# A minibinder against a MarR-type helix-turn-helix protein

The binder covered a helix of the target and the loops at either end of it, a largely polar surface of glutamines and arginines with a small hydrophobic patch. The target was an HTH marR-type domain-containing protein from Nitrobacteraceae, possibly one domain of a longer chain, and the binder was 75 residues long.

Target sequence: MKTDFTASETSRLDAIFKALSKYQAEISLPQALALIAIARTPGLSVNELAERLDQPQQTVSRHVAVLLGRYQISETVVPRAFIRQEVNVKDPRSRALFLSPEGQSLLKALVADSRTT

Starting binder: HNKMTKEEYVEELREYYRKYKEYKARAERSEGGSRSYARNNAKFYREMVEDVIDNFYKDHGDDGETIELILEALQ

In silico complex, binder last:
């Protein structure tokens, strides 16, 4: 009885963090959590996303702006948009957030790479 | 409570405005791809400044103290 964790539990954690580490140049942990929340509930506003993440709206606004591909990390890298936004018909001043095709591909890769086999 | 304090807003606003000025100046002295890169990031930080101001008003109200803090931060 030398450890509080099974081999299965530690292998699962190792796979999850290795998968995230593989893509760390493209997406941060808070950005990944935001992307997942949008995948779970397409059409969230920034305010609703902030409530789901239990984060200040300004912090989440920054994550959304980066996920929209508005920040260019280097002169030679074309920014990638992992989400897209549409006008919210109930409140035209807010935007509904959805995965882009690139965001779908990234999350599918994270799911595949986080599996233990 | 998820609201940022007034002090946190001021610090974030100062940082984004500093970055905006830095990239704007870089764009003015650059050419080609370097100018395009600098212009893009100046635009990003300008938009972030606008977002910070909007959220500052939303969280703390459109009163005299908040306005004065914003104007000071944009010095």
């Amino acid at each position: 009885m030398k450890t509080d964790f099974t081999a299965s539990e530690t292998s699962r954690l190792d796979a999850i963090f290795k998968a995230l580490s593989k893509y760390q140049a493209e997406i941060s942990l808070p950005q990944a959590l935001a992307l997942i929340a949008i995948a779970r509930t397409p059409g969230l506003s920034v305010n609703e996303l902030a409530e789901r993440l239990d984060q200040p709206q300004q912090t989440v606004s920054r994550h959304v702006a980066v996920l929209l591909g508005r920040y260019q990390i280097s002169e030679t890298v074309v920014p990638r948009a992992f989400i897209r936004q549409e006008v919210n018909v109930k409140d035209p001043r807010s935007r509904a957030l959805f995965l882009s095709p690139e965001g779908q591909s990234l999350l599918k890769a994270l799911v595949a790479d986080s599996r233990t086999t | 409570h998820n609201k940022m304090t007034k002090e946190e807003y001021v610090e974030e606003l100062r940082e984004y405005y500093r970055k905006y000025k830095e990239y704007k100046a870089r764009a003015e002295r650059s050419e080609g791809g370097s100018r395009s890169y600098a212009r893009n990031n100046a635009k990003f930080y300008r938009e972030m400044v606008e977002d910070v101001i909007d959220n500052f008003y939303k969280d703390h109200g459109d009163d005299g103290e908040t306005i004065e803090l914003i104007l000071e931060a944009l010095q």

The binder's N-terminal loop and first helix met the target around Asp54 to Gln58, while its second helix ran from target Glu75, across Tyr71 and Arg62, to Gln58. All structures and all effects of sequence changes were computed predictions, not measurements. Each mutant was made from, and compared with, the best design up to that point, called the parent sequence.

## The middle of the second helix and its flanks

M48L changed a binder methionine that lay against target Arg62. It rendered the binder far less potent in the prediction, and no reliable bound arrangement emerged. Leucine is similarly hydrophobic but shorter and branched, so the site may need methionine's reach and flexibility to follow the arginine side chain.

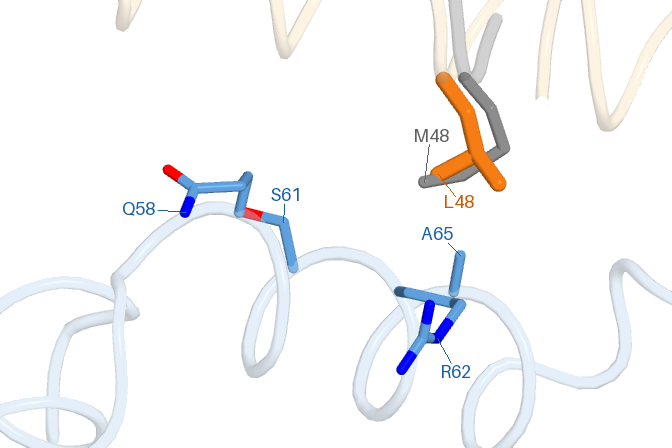
M48L beside target Gln58, Ser61, Arg62 and Ala65, with the old side chain gray, the new one orange and target residues blue. These views use one predicted model apiece and draw its polar contacts as dashes; the description keeps to bonds found in a majority of the models.

N41Q and F44W were made together. Binder Asn41 had touched target Tyr71 and Gln72 and hydrogen-bonded to the Gln72 backbone, while Phe44 rested on target Ala65, Val66, Arg70 and Tyr71. Upon these changes, the complex was predicted to form much less readily. Its geometry was too uncertain to assign contacts. Both side chains grew, which may have crowded a closely fitted region, though either change alone could have been responsible.

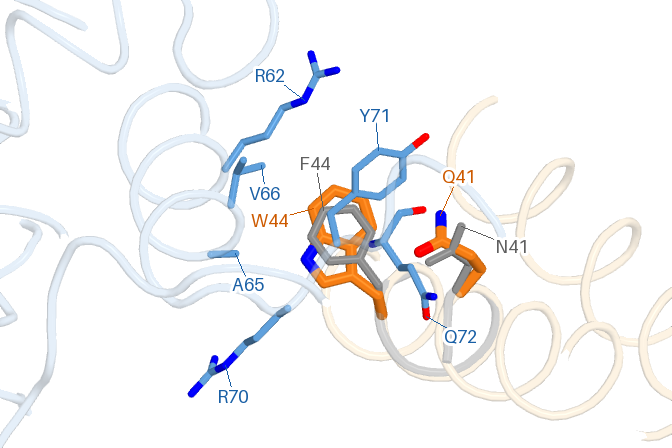
F44W and N41Q, overlaid on the parent's pose, with target Ala65, Val66, Arg70, Tyr71 and Gln72.

N40G and K58H altered two peripheral binder residues: Asn40 only brushed target Arg70, Tyr71 and Gln72, and Lys58 grazed target Gln57. When modeled, the pair appeared to impair binding severely. The binder could not be placed with confidence, which the loss of such light contacts does not explain. Glycine may have destabilized the helix, but it was not tested alone.

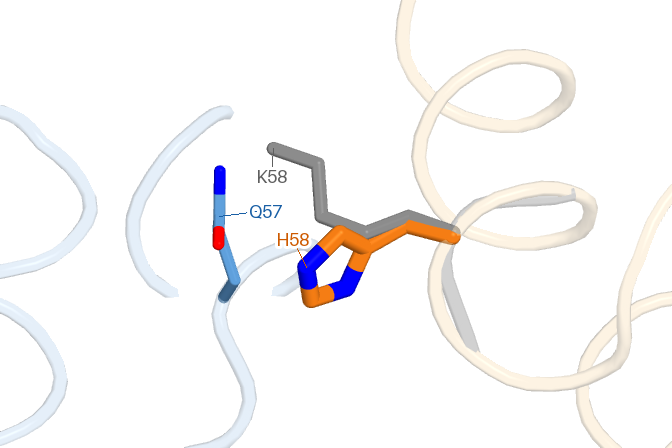
K58H, overlaid on the parent's pose, beside target Gln57.

## The first helix and the N-terminal loop

Y9R and E12R put arginines in the binder's first helix, where Tyr9 had leaned on target Gln58 and Glu12 had hydrogen-bonded to it. The modeling suggested that this loosened binding greatly relative to the parent sequence. No dependable complex remained. Lost contacts with Gln58 and added positive charge near target Arg62 were both plausible causes.

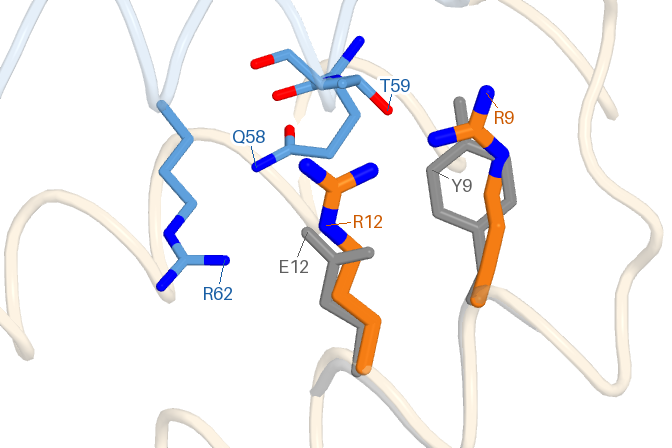
E12R and Y9R, overlaid on the parent's pose, with target Gln58, Thr59 and Arg62.

E12K and K58M reversed the charge of the binder glutamate bonded to target Gln58 and neutralized the lysine near target Gln57. Predicted binding was badly impaired, and the binder's position became uncertain. Both mutants with a positive residue at position 12 had thus fared poorly, consistent with repulsion by target Arg62, although each carried a second change.

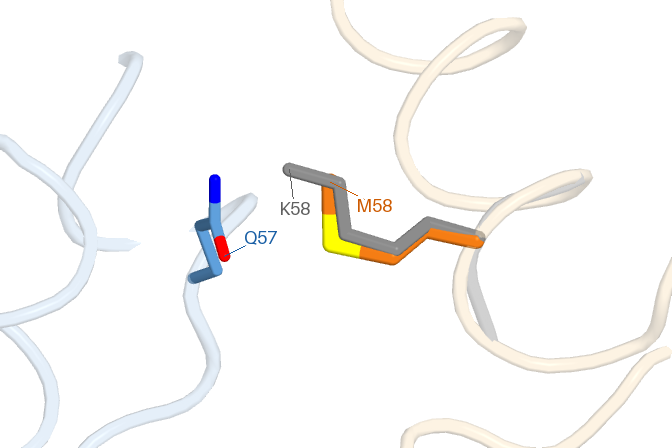
K58M, overlaid on the parent's pose, next to target Gln57.

N2V changed a residue in the binder's N-terminal loop that sat against target Asp54 and Gln55. This mutant's computed affinity was higher than that of the parent sequence, and the change was carried forward. Val2 touched target Asp54 and Pro56. A small nonpolar side chain probably suited the proline ring better than an amide did.

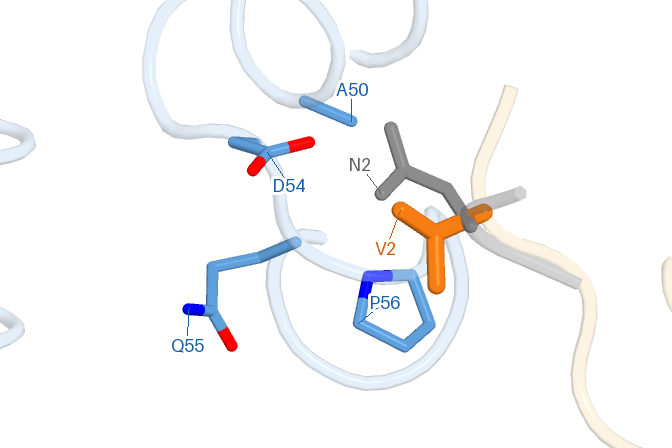
N2V with target Ala50, Asp54, Gln55 and Pro56.

## The two ends of the second helix

S34N replaced a serine, early in the binder's second helix, that hydrogen-bonded to target Glu75. The change was predicted to make the binder less potent. Asn34 made only glancing contact with Glu75, suggesting that the longer amide could not reproduce the geometry of the short hydroxyl.

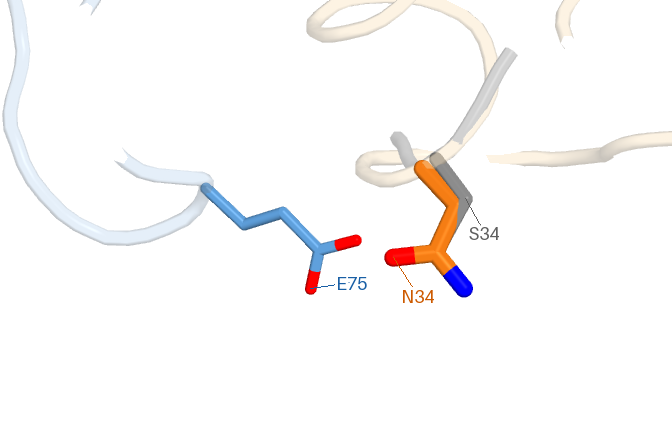
S34N beside target Glu75.

V52N, toward the other end of that helix, replaced a valine resting against target Gln58. With this change, the modeled complex formed less readily. Asn52 made a backbone hydrogen bond to Gln58, but the packing was gone. A backbone bond needs no particular side chain, so the amide may have brought a cost in fit or desolvation with little in return.

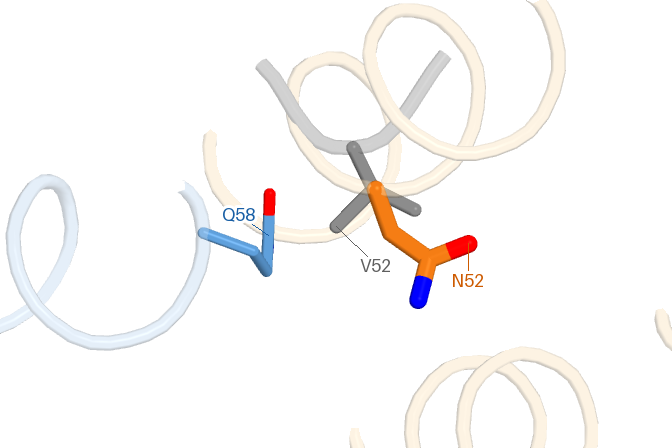
V52N beside target Gln58.

N55Y exchanged a binder asparagine, hydrogen-bonded to target Gln58, for an aromatic residue. In the model it appeared to enhance binding, and it joined N2V in the parent sequence. Tyr55 spread across target Gln57, Gln58 and Ser61, and this broader contact probably outweighed the lost hydrogen bond. Elsewhere, binder Val2 gained contact with target Gln55, binder Tyr16 packed against target Arg62, and binder Asn40 bonded to the backbone of target Arg70, as though the whole interface had settled more closely.

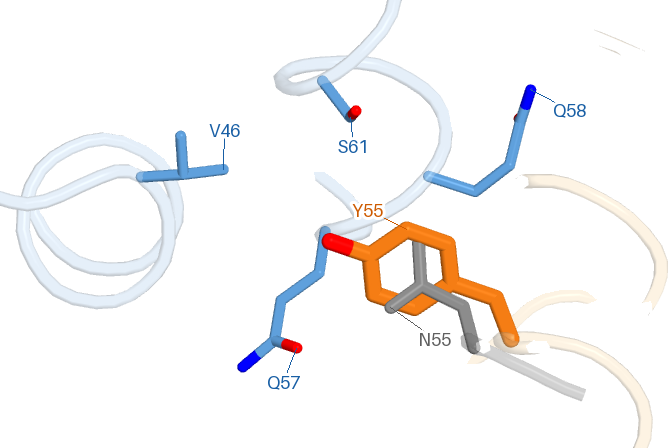
N55Y with target Val46, Gln57, Gln58 and Ser61.

V52S put a small polar residue in place of the binder valine that still lay on target Gln58. The modeled complex suggested essentially unchanged binding, and valine was retained. Ser52 hardly reached Gln58, while binder Glu12 gained packing against it. Valine's contact therefore seemed dispensable, at least with Tyr55 present. The earlier loss with asparagine may have reflected its larger polar group or the different parent.

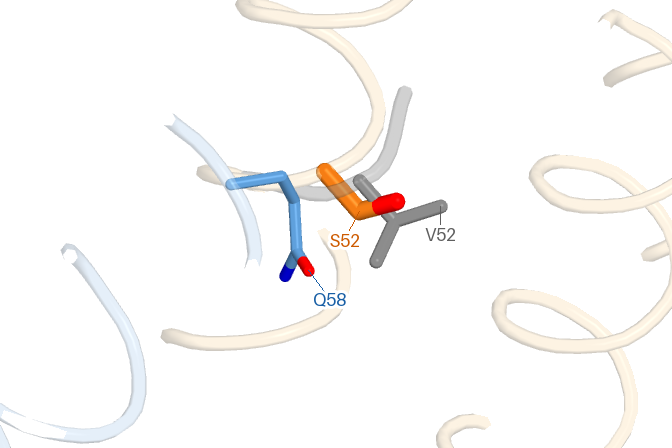
V52S beside target Gln58.

## Around target Arg62 and the Tyr71 loop

Y16W and D51T changed both helices. Binder Tyr16 had packed against target Arg62 and hydrogen-bonded to it, and binder Asp51 had bonded to target Ser61. The mutant's predicted affinity was far lower than the parent's, with no trustworthy placement from which to read contacts. Tryptophan is bulkier and lacks the hydroxyl, while threonine is uncharged and less suited to helices, so either change could have disrupted these polar contacts.

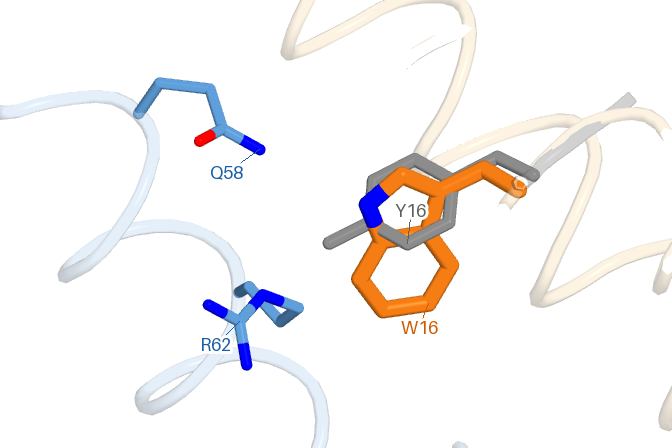
Y16W, overlaid on the parent's pose, with target Gln58 and Arg62.

Y37A removed a binder ring that lay along target Gln72, Ser74 and Glu75. This left the binder much less potent by prediction. Ala37 still touched Gln72 and Glu75 but no longer reached Ser74. A methyl group probably covered too little of this loop.

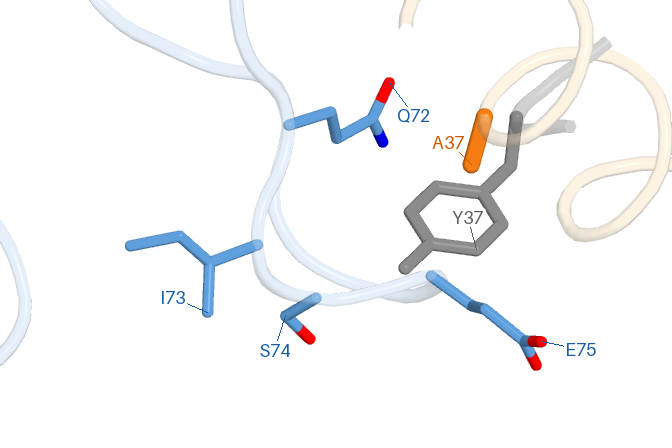
Y37A with target Gln72, Ile73, Ser74 and Glu75.

F44I changed only the binder phenylalanine seated on target Ala65, Val66, Arg70 and Tyr71. Upon this change, the computed complex formed far less readily, and no well-defined binding mode was found. Hydrophobicity alone was apparently insufficient. The shorter, branched isoleucine probably could not span the patch as a flat ring did, and the earlier tryptophan mutant, though confounded by N41Q, gave no support for a larger ring.

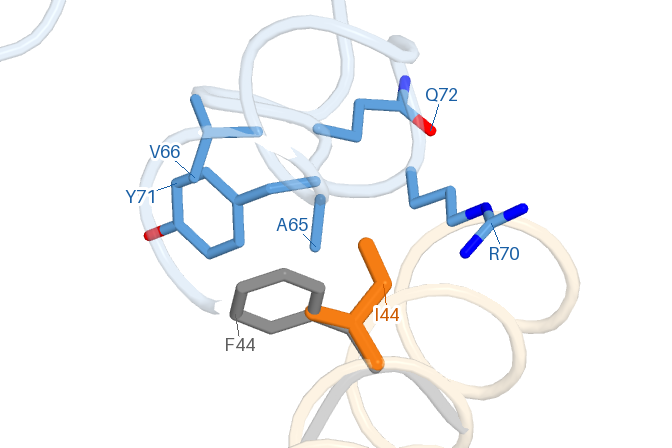
F44I, overlaid on the parent's pose, with target Ala65, Val66, Arg70, Tyr71 and Gln72.

R26K altered a residue in the binder's first helix that had no consistent contact with the target. As modeled, it appeared to leave binding about the same, and it was not kept. Lys26 did form a salt bridge with target Glu75. Ion pairs at the edge of an interface often gain little over interactions with water, which may have been the case here.

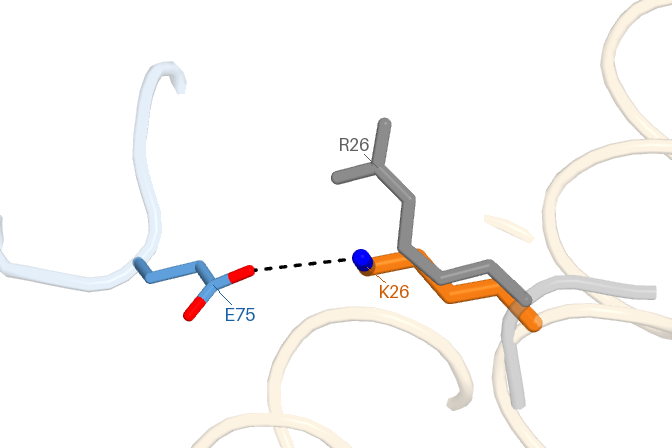
R26K beside target Glu75.

N40E and N41L replaced adjacent binder asparagines. Asn40 had hydrogen-bonded to the backbone of target Arg70, and Asn41 to that of target Gln72 while also touching Tyr71. The modeling pointed to much looser binding than in the parent sequence and gave no credible docked structure. Leucine's side chain cannot hydrogen-bond, and glutamate's cannot donate to a backbone carbonyl, so the hold on the loop's main chain may have been lost at either position.

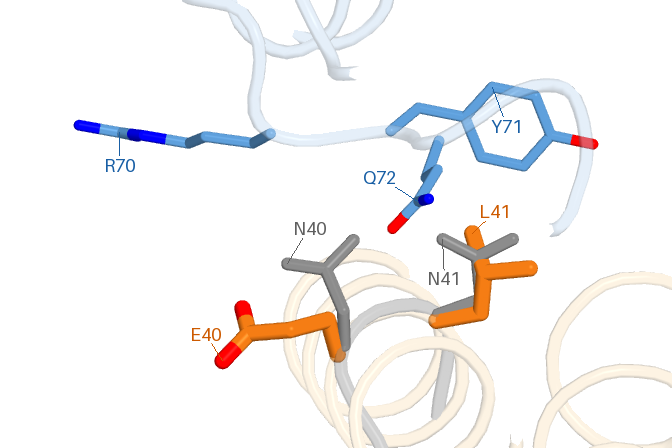
N40E and N41L, overlaid on the parent's pose, with target Arg70, Tyr71 and Gln72.

Y37M substituted a long, flexible side chain for the binder ring on target Gln72, Ser74 and Glu75. Predicted binding was roughly preserved, and tyrosine stayed in the parent sequence. Met37 touched the same target residues. Set beside Y37A, this suggested that the position needed enough bulk to cover the loop, but not necessarily an aromatic ring or a hydroxyl.

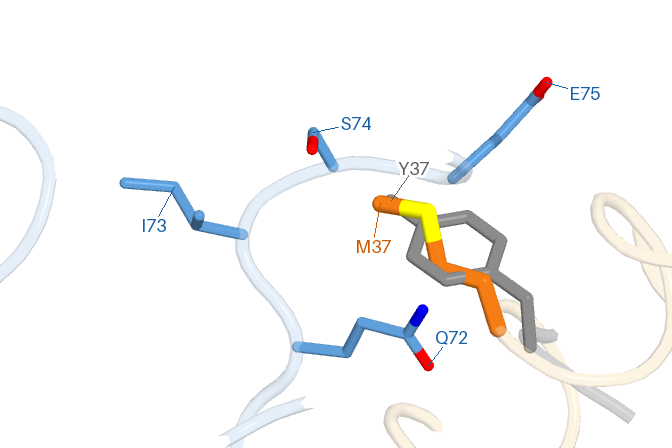
Y37M with target Gln72, Ile73, Ser74 and Glu75.

## The margins of the interface

V2F and Y55L changed binder Val2, which touched target Asp54, Gln55 and Pro56, and binder Tyr55, which covered target Gln57, Gln58 and Ser61. The mutant's expected affinity was far below the parent's, and its contacts could not be established. Leucine may have covered less than the tyrosine ring, or phenylalanine may have been too large for the loop site. The two effects could not be separated.

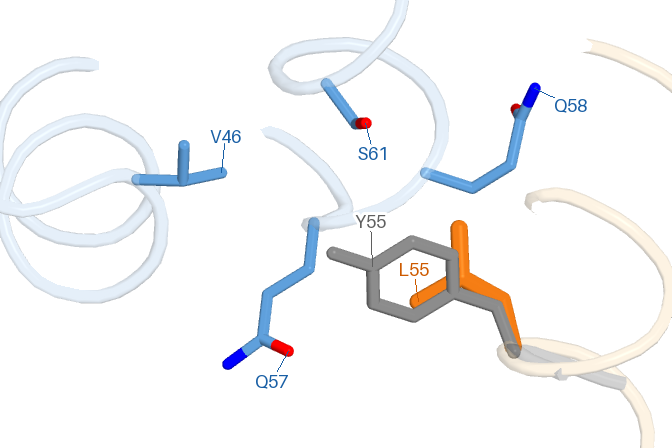
Y55L, overlaid on the parent's pose, with target Val46, Gln57, Gln58 and Ser61.

Y16D and N40R introduced charges at binder Tyr16, which packed against and hydrogen-bonded to target Arg62, and binder Asn40, which bonded to the backbone of target Arg70. This mutant's predicted affinity was higher than the parent's, and both changes were kept. Asp16 formed a salt bridge with Arg62. Arg40 reached along target Arg70, Gln72 and Pro79, hydrogen-bonding to Gln72 and to the backbone of Gly69. Charge complementarity at one site and a long hydrogen-bond donor at the other could each have helped, but neither change was tested alone.

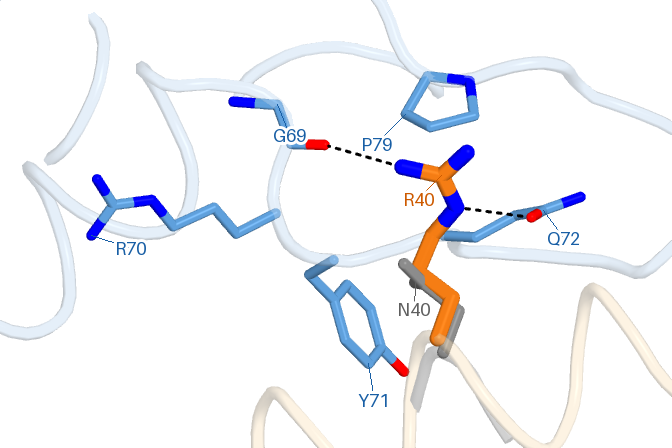
N40R with target Gly69, Arg70, Tyr71, Gln72 and Pro79.

## The interface as a whole

The best design carried N2V, Y16D, N40R and N55Y. It was predicted to bind far better than the starting binder, and its interface was modeled with confidence.

Best design: HVKMTKEEYVEELREDYRKYKEYKARAERSEGGSRSYARRNAKFYREMVEDVIDYFYKDHGDDGETIELILEALQ

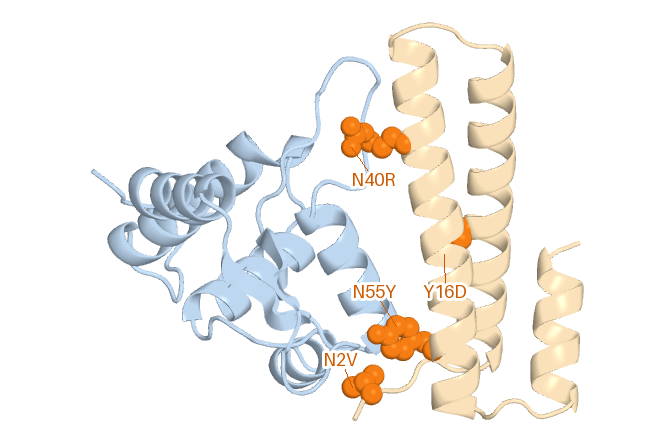
The whole final complex, with the target pale blue, the binder pale orange and side chains that differ from the start as orange spheres.

The predictions favored a binder whose second helix offered a phenylalanine at position 44 to the target's Ala65, Val66 and Tyr71 patch, a flexible methionine at 48 to target Arg62, and a large side chain at 37, tyrosine or methionine, to the loop from Gln72 to Glu75. Around that center, they favored a small hydrophobic residue at 2, a short hydroxyl at 34 and a tyrosine ring at 55. Paired changes gave less direct support for acidic residues at 12 and 16, both salt-bridged to target Arg62 in the best design, and for binder Arg40 and Asn41 bonding to the backbone of the target loop.

The predictions disfavored shorter, branched replacements at binder positions 44 and 48, truncation at 37, and asparagine at 34 or 52. Positive charge at 9 or 12, glycine or glutamate at 40, and replacement of Asn41 were also suspect, though seen only in double mutants. Serine at 52 and lysine at 26 were tolerated without predicted benefit.